# Shaping a nanobody against a Vibrio protein

A single tyrosine stands out on one helix of this binding site, amid a mix of charged, polar and hydrophobic side chains. The target is a carboxymuconolactone decarboxylase family protein from the Vibrio harveyi group, possibly just one domain of it, and the binder is a nanobody. All structures here are modelled, and all binding effects come from scoring those models rather than from measurement.

Target sequence: MKEFGSLSERQRELISLNVANYNQCHYCVSGHTFSAKRIGLTLEECSDAQRGIAEDSGEQAMLFLSRTILERKGNISQDDIELAFYNGLTENQIIQVCAWTALNTFSNWVNNITKPKIDFPKIDII

Starting nanobody: DVQLVESGGGLVQPGGSLRLSCAASESLFRYPFMAWYRQGPGEQRELVAVITKKGEPKYADSVKGRFTISRDNAKNMVYLLMSNLRPEDTAVYYCNRLSFRPWGQGTQVTVSS

The two are predicted to dock like this:
């Protein structure tokens, strides 16, 4: 499996927040907000990411693609792929959004099962 | 969060036209994309058209040449001009920021004789 080098650290955190919201993982929303703030994201950007919103067009397209993958259970259409390209994503980025979405879903489920203690500031699921 | 209110739907005969409107409760300048979706009976919601902040549109193949999306950022409005309507265009139509929420109530378009 390739590393996630086509997604910046910022882009990965935005996707993680959206996926954690989708999967209703309180631990993950709180942890990713903590990590995102350490790399310079604002609380507003983190809240927006939970809602699937970004002001940058590429980041908005990544959040939309991630949600589409989740809702369709990976059964995305050729039209969905073409929309991602139209909105500025590369083929490599599309694949990495899918992979990052899946990795975060696995992590969200594990944390929802194990219910670890939240050792960082608690952030509400929006 | 944003409130989206769709309007302009109705009953129309095949070959007819309708203009749908979407009023947003906040500035559209924040949103790189605005979109129209539709959901037919028993179907999943599908993307119909998207428009960038600069006004560059893209359409689903099923509506190309018949539908026109536009946005008026000063009025916080998005429009869908539908012409040469067909029975298969019957659906509830929704506008959206190219995001998974929120969704308005939508506006029903029914194409029937």
């Amino acid at each position: 499996m390739k590393e996630f080098g086509s997604l910046s650290e910022r882009q990965r955190e935005l996707i993680s927040l959206n996926v954690a919201n989708y999967n209703q993982c309180h631990y993950c929303v709180s942890g990713h907000t903590f990590s995102a703030k350490r790399i310079g994201l604002t609380l507003e950007e983190c809240s927006d990411a939970q809602r699937g919103i970004a002001e940058d067009s590429g980041e908005q397209a990544m959040l939309f693609l991630s949600r589409t993958i989740l809702e369709r259970k990976g059964n995305i259409s050729q039209d969905d792929i073409e929309l991602a390209f139209y909105n500025g994503l590369t083929e490599n980025q599309i694949i990495q959004v899918c992979a990052w979405t899946a990795l975060n879903t696995f992590s969200n489920w594990v944390n929802n099962i194990t219910k670890p203690k939240i050792d960082f500031p608690k952030i509400d699921i929006i | 969060d944003v409130q989206l209110v769709e309007s302009g739907g109705g009953l129309v005969q095949p070959g007819g036209s309708l203009r749908l409107s979407c009023a947003a409760s906040e500035s559209l300048f924040r949103y790189p994309f605005m979109a129209w979706y539709r959901q037919g009976p028993g179907e999943q919601r599908e993307l119909v058209a998207v428009i960038t902040k600069k006004g560059e549109p893209k359409y689903a193949d099923s509506v190309k040449g018949r539908f026109t999306i536009s946005r008026d950022n000063a009025k916080n409005m998005v429009y869908l001009l539908m012409s040469n309507l067909r029975p298969e265009d019957t659906a509830v139509y929704y506008c959206n920021r190219l995001s998974f929420r929120p969704w308005g109530q939508g506006t029903q378009v029914t194409v029937s004789s």

Numbering runs sequentially along each chain, without an antibody numbering scheme. Each candidate carries a swap in the nanobody and is compared with the baseline, the best design up to that point.

## 1. F100Y

Q: In CDR3, F100 rests against the target's R51, G52 and R67. What does adding a hydroxyl do?

A: Predicted binding is essentially unchanged, and the baseline stays. Y100 keeps the target's R67 and reaches E71 but leaves R51 and G52, while the binder's R101 nears the like-charged R67. Gains and losses may cancel.

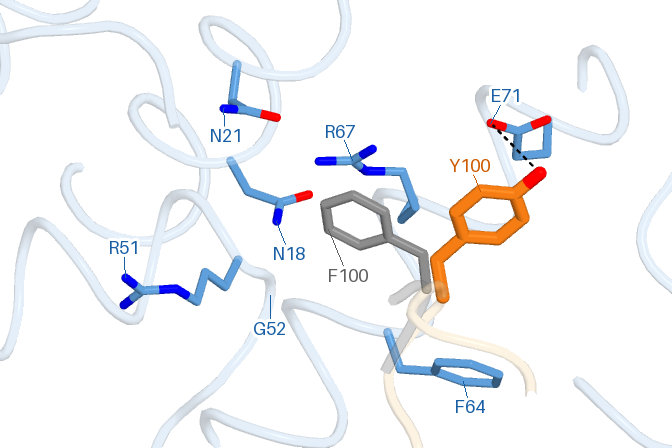
F100Y near the target's R51, G52, R67 and E71, with the old side chain gray, the new one orange and target residues blue. These views use one predicted model apiece and draw its polar contacts as dashes; the text follows the consensus of the predictions, so the two can differ.

## 2. F33L

Q: F33 in CDR1 lies against the target's S57, Q60 and N87. How does leucine compare?

A: It brings a large predicted loss, and the model cannot place the binder reliably. A broad, flat ring probably covers these polar residues in a way leucine cannot.

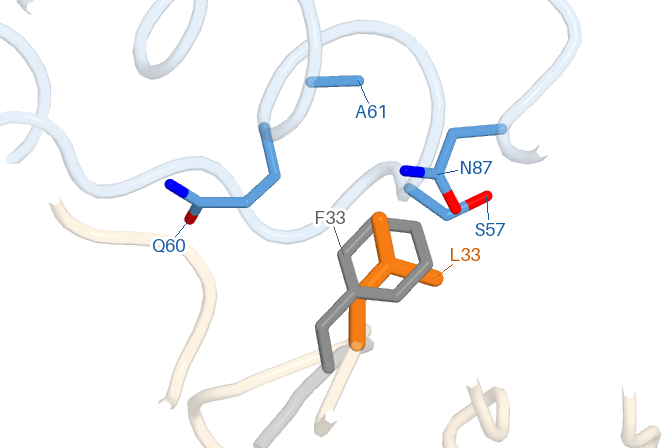
F33L with the target's S57, Q60 and N87.

## 3. F100I

Q: What happens when isoleucine replaces the F100 ring beside the target's R51, G52 and R67?

A: Predicted affinity falls sharply, with no dependable binding arrangement. Aromatic rings can lie flat against arginines, whereas isoleucine, branched near the backbone, may sit awkwardly here.

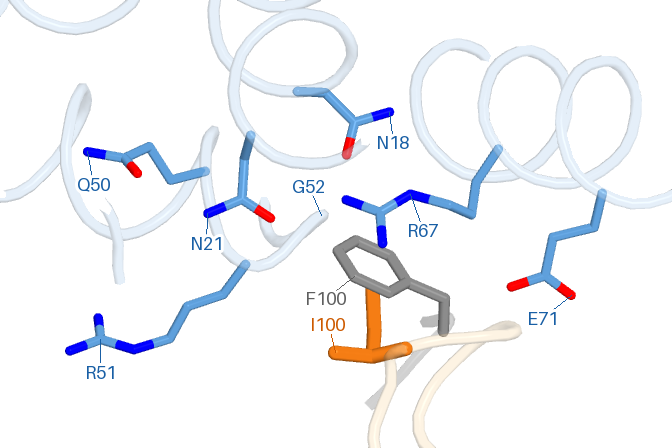
F100I with the target's R51, G52 and R67.

## 4. P32S

Q: P32 in CDR1 nestles against the target's E55, S57 and Q60. How does serine fare?

A: The candidate is far inferior by the score, and its placement is uncertain. Proline restricts the backbone, so it may hold CDR1 in shape as well as supplying contact surface.

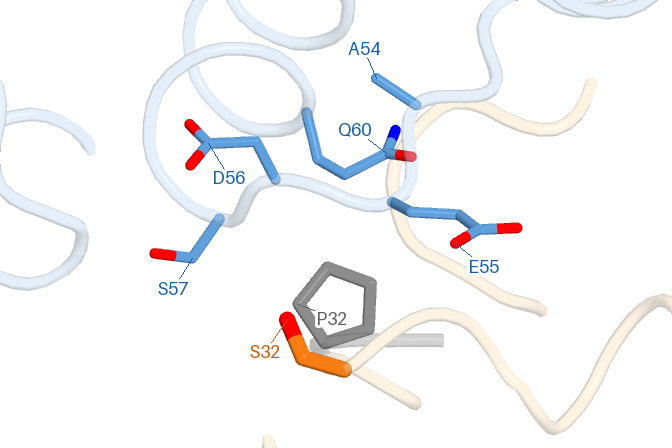
P32S laid onto the earlier design's pose, near the target's E55, S57 and Q60.

## 5. S99D

Q: S99 in CDR3 hydrogen-bonds to the backbone of the target's R51. What follows from aspartate?

A: The candidate is predicted to bind much more weakly, and no trustworthy complex emerges. Burying a charge against the target's backbone is plausibly costly, even with arginine nearby.

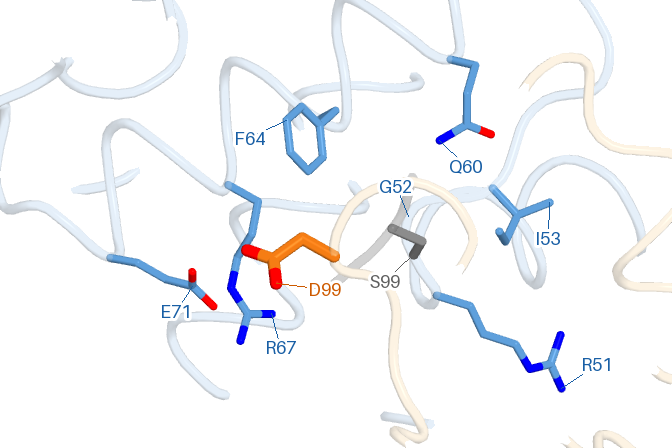
S99D laid onto the earlier design's pose, near the target's R51, G52 and I53.

## 6. P57V

Q: P57 in CDR2 only grazes the target's Y86. What is the effect of valine?

A: Predicted binding is greatly reduced, with no settled orientation. So slight a contact does not explain this, but proline may be shaping the backbone that faces the tyrosine.

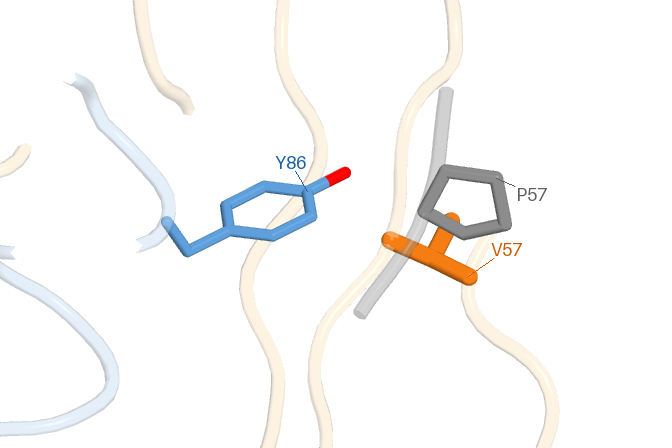
P57V beside the target's Y86.

## 7. E56F

Q: E56 in CDR2 uses its backbone to hydrogen-bond with the target's Y86. How does phenylalanine do here?

A: The predicted loss is large, and the binder's position becomes unclear. Phenylalanine offers the same backbone groups, so its bulky, hydrophobic ring may be disturbing the loop.

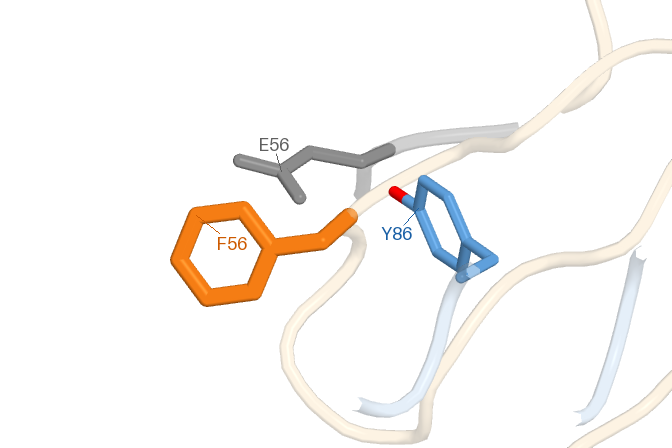
E56F beside the target's Y86.

## 8. R30E

Q: R30 in CDR1 forms salt bridges with the target's D48 and E55. What does reversing its charge do?

A: Predicted affinity drops steeply, and the model finds no convincing fit. Glutamate would face an acidic patch, probably turning attraction into repulsion.

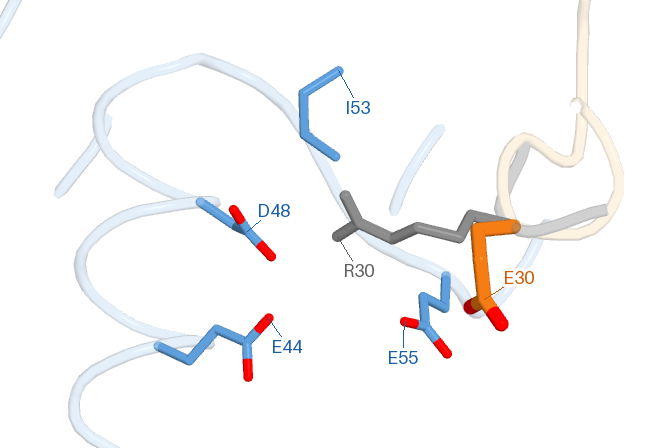
R30E laid onto the earlier design's pose, near the target's E44, D48 and E55.

## 9. T52N

Q: T52 in CDR2 makes only faint contact with the target's Y86. What changes with asparagine?

A: This candidate is predicted to bind more tightly and becomes the baseline. The backbone of N52 hydrogen-bonds to Y86, and the binder's K58 gains contact with the target's L83. Since the new bond uses the backbone, asparagine may act indirectly, by adjusting how CDR2 sits.

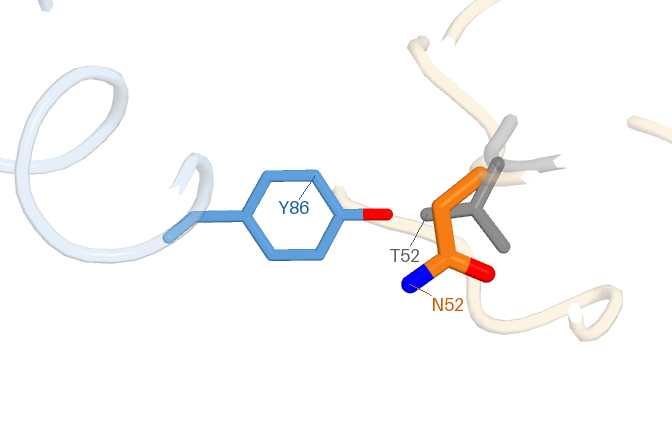
T52N beside the target's Y86.

## 10. P32T

Q: With N52 in place, how does threonine perform instead of P32, which meets the target's E55, S57 and Q60?

A: It is far inferior by the score and yields no reliable complex. Threonine has more bulk than serine but likewise lacks the ring that probably steadies CDR1.

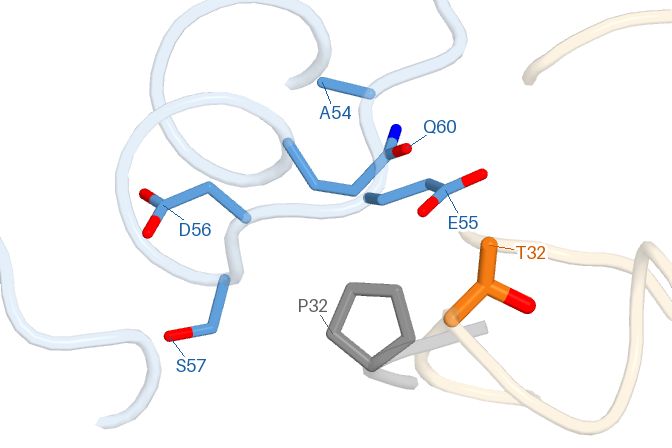
P32T laid onto the earlier design's pose, near the target's E55, S57 and Q60.

## 11. P32S

Q: P32 lies against the target's E55, S57 and Q60. What does serine do there now that the baseline carries N52?

A: Again there is a large predicted loss and an unresolved placement. The change in CDR2 does not appear to relieve the need for proline in CDR1.

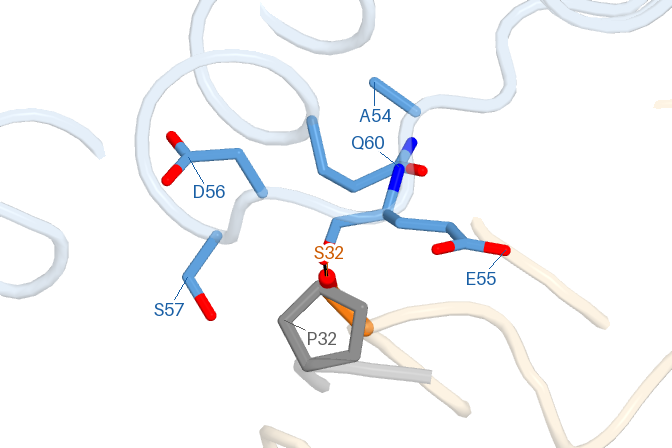
P32S with the target's E55, S57 and Q60.

## 12. F100G

Q: F100 contacts the target's R51, G52 and R67. What if glycine removes the side chain altogether?

A: Predicted binding is reduced. G100 merely brushes the target's R51, G52 and I53. The binder loses the hydrogen bonds from L98 and S99, plus a salt bridge from K58 to the target's E82. Its D1 now pairs with the target's R51, and its R101 bonds to the backbone of the target's Q50. Glycine's flexibility may permit this rearrangement, which could explain why it costs less than isoleucine did.

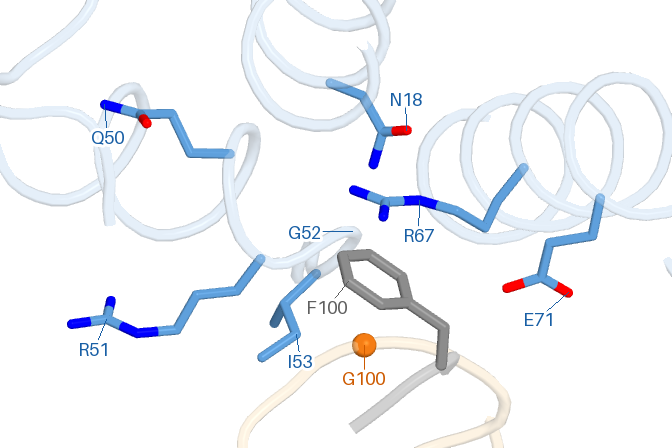
F100G with the target's Q50, R51, G52, I53 and R67.

## 13. E56S

Q: The backbone of E56 bonds to the target's Y86. How does serine compare?

A: Predicted affinity holds about level, so the baseline keeps E56. S56 makes the same backbone bond. The charge seems dispensable, and the earlier result with phenylalanine more likely reflects bulk or hydrophobicity.

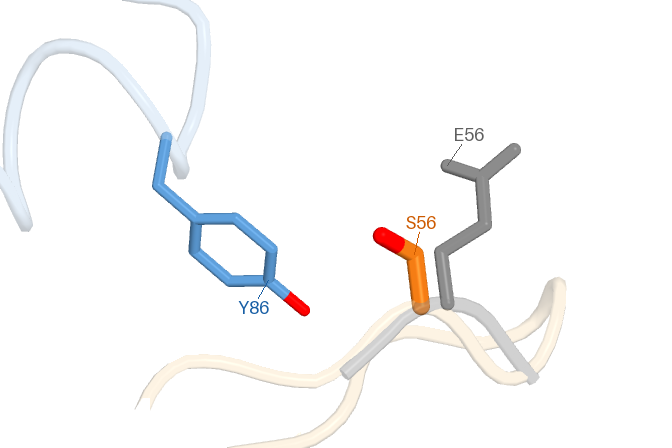
E56S beside the target's Y86.

## 14. S99H

Q: What comes of putting histidine in place of S99, which bonds to the backbone of the target's R51?

A: The candidate is predicted to bind far more weakly, and the model cannot settle on an arrangement. Histidine can hydrogen-bond, but its ring is probably too large for the space.

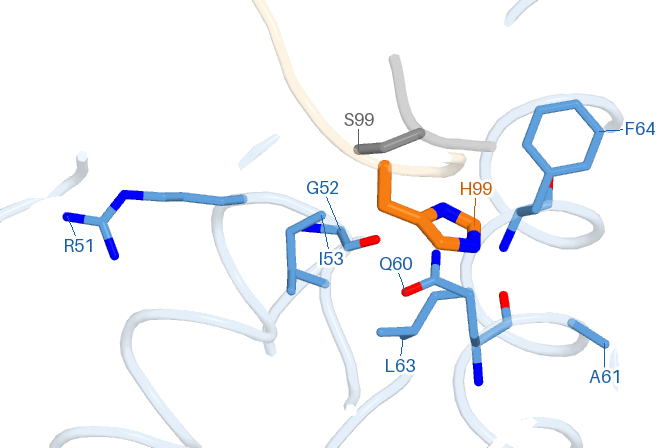
S99H laid onto the earlier design's pose, near the target's R51, I53, Q60 and F64.

## 15. S99T

Q: How does threonine fare in place of S99 and its bond to the target's R51 backbone?

A: Predicted binding is about the same, and S99 stays. T99 gives up the bond and leans on the target's I53, while the binder's Y37 loses contact with the target's F64. Being small and uncharged seems to matter more here than the bond itself.

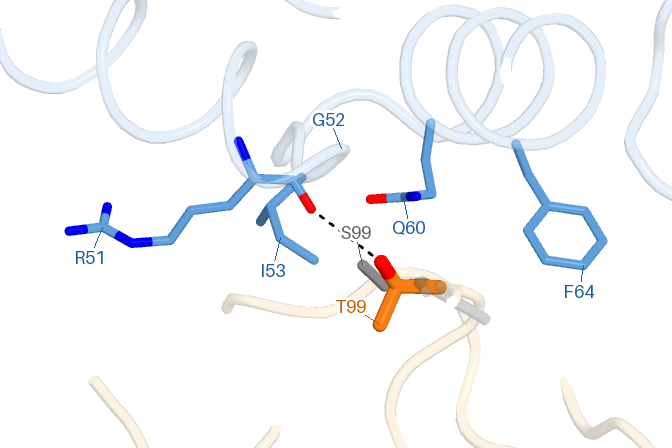
S99T with the target's R51, I53 and F64.

## 16. K58F

Q: K58 in CDR2 lies along the target's E82, L83 and Y86, forming a salt bridge with E82. What does phenylalanine do?

A: Predicted affinity rises, and F58 joins N52 in the baseline. The ring touches the same residues, although the salt bridge is gone and the binder's D61 nears the like-charged E82. Covering the target's leucine and tyrosine is probably worth more than an exposed charge pair.

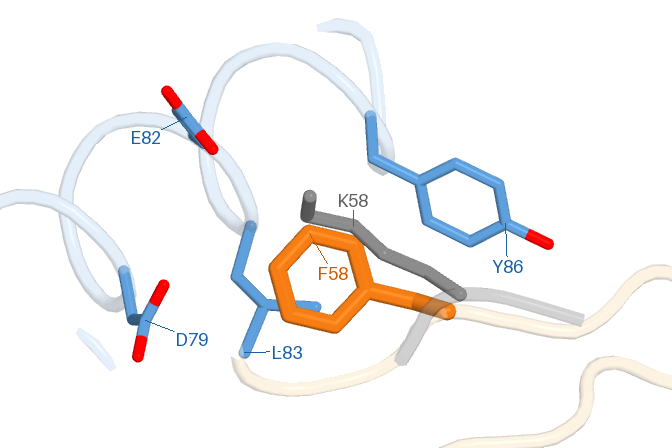
K58F with the target's E82, L83 and Y86.

## 17. F58R

Q: F58 covers the target's E82, L83 and Y86. How does arginine compare?

A: The result is a predicted loss, so F58 remains. R58 restores the salt bridge with E82 and touches Y86 but leaves L83, and nearby binder contacts shuffle. With both lysine and arginine scoring below phenylalanine, this patch appears to prefer hydrophobic cover to charge.

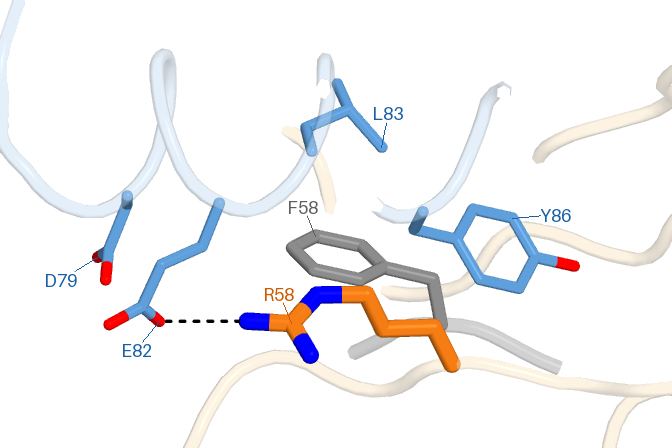
F58R with the target's E82, L83 and Y86.

## 18. F100Y

Q: In the baseline carrying T52N+K58F, F100 rests against the target's F64 and R67. What does tyrosine do in this setting?

A: It is superior by the score and enters the baseline. Y100 keeps those contacts, extends to the target's T68 and E71, and hydrogen-bonds to T68. The binder's S99 loses its bond, while its D61 moves away from the target's E82. This swap made no real difference earlier, so the ring's shifted position probably brings a partner within the hydroxyl's reach.

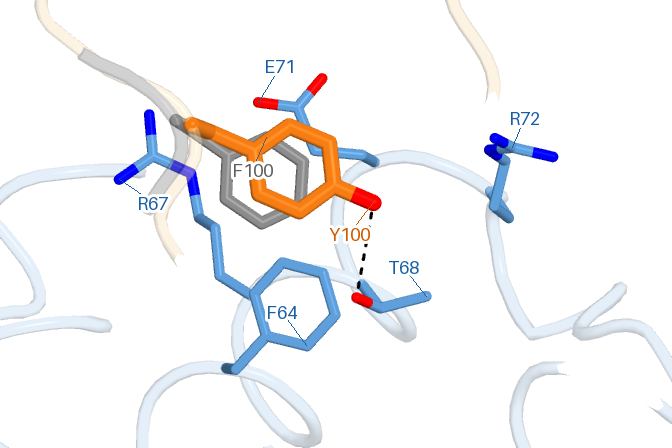
F100Y with the target's F64, R67, T68 and E71.

## 19. R101E

Q: R101 in CDR3 hydrogen-bonds to the backbone of the target's last residue, I126. What follows from glutamate?

A: Predicted affinity falls, and R101 is kept. E101 finds no lasting partner, and the binder's Y100 loses its bond to the target's T68, though the binder's L98 gains contact with the target's L83. Glutamate cannot donate a hydrogen bond as arginine does, and its departure may unsettle CDR3.

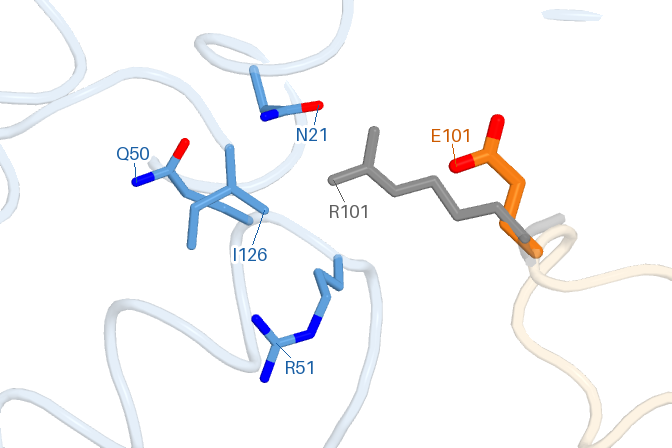
R101E with the target's N21, Q50, R51 and I126.

## The resulting design

The best design carries T52N+K58F+F100Y. It is predicted to bind far more tightly than the starting nanobody, with a confidently modelled interface.

Final nanobody: DVQLVESGGGLVQPGGSLRLSCAASESLFRYPFMAWYRQGPGEQRELVAVINKKGEPFYADSVKGRFTISRDNAKNMVYLLMSNLRPEDTAVYYCNRLSYRPWGQGTQVTVSS

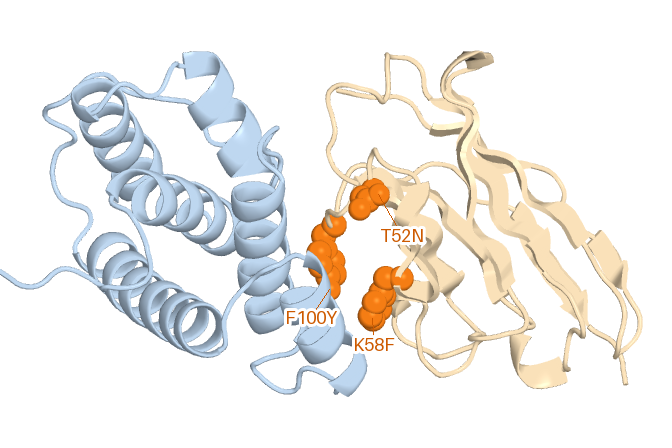
The whole final complex, with the target pale blue, the binder pale orange and the side chains that differ from the start as orange spheres.

## What this target wants

The predictions favor aromatic rings at three binder positions: phenylalanine at 33 against the target's S57, Q60 and N87, phenylalanine at 58 over its E82, L83 and Y86, and tyrosine at 100 along its F64, R67, T68 and E71. Tyrosine's advantage appears only in the later baseline, where it bonds to T68.

They also favor arginine at binder position 30, facing the target's acidic E44, D48 and E55, and at 101, reaching the backbone of its I126. The binder's prolines at 32 and 57 are best kept, probably for loop shape, and P57 supplies the backbone bond to the target's Y86 in the final model. Asparagine is preferred to threonine at 52, although its own bond to Y86 does not persist. Position 99 suits a small, neutral side chain, and 56 accepts glutamate or serine.

The predictions argue against glutamate at 30 or 101, aspartate or histidine at 99, phenylalanine at 56, a positive charge at 58, and replacing the rings at 32, 33, 57 or 100 with the smaller side chains tried.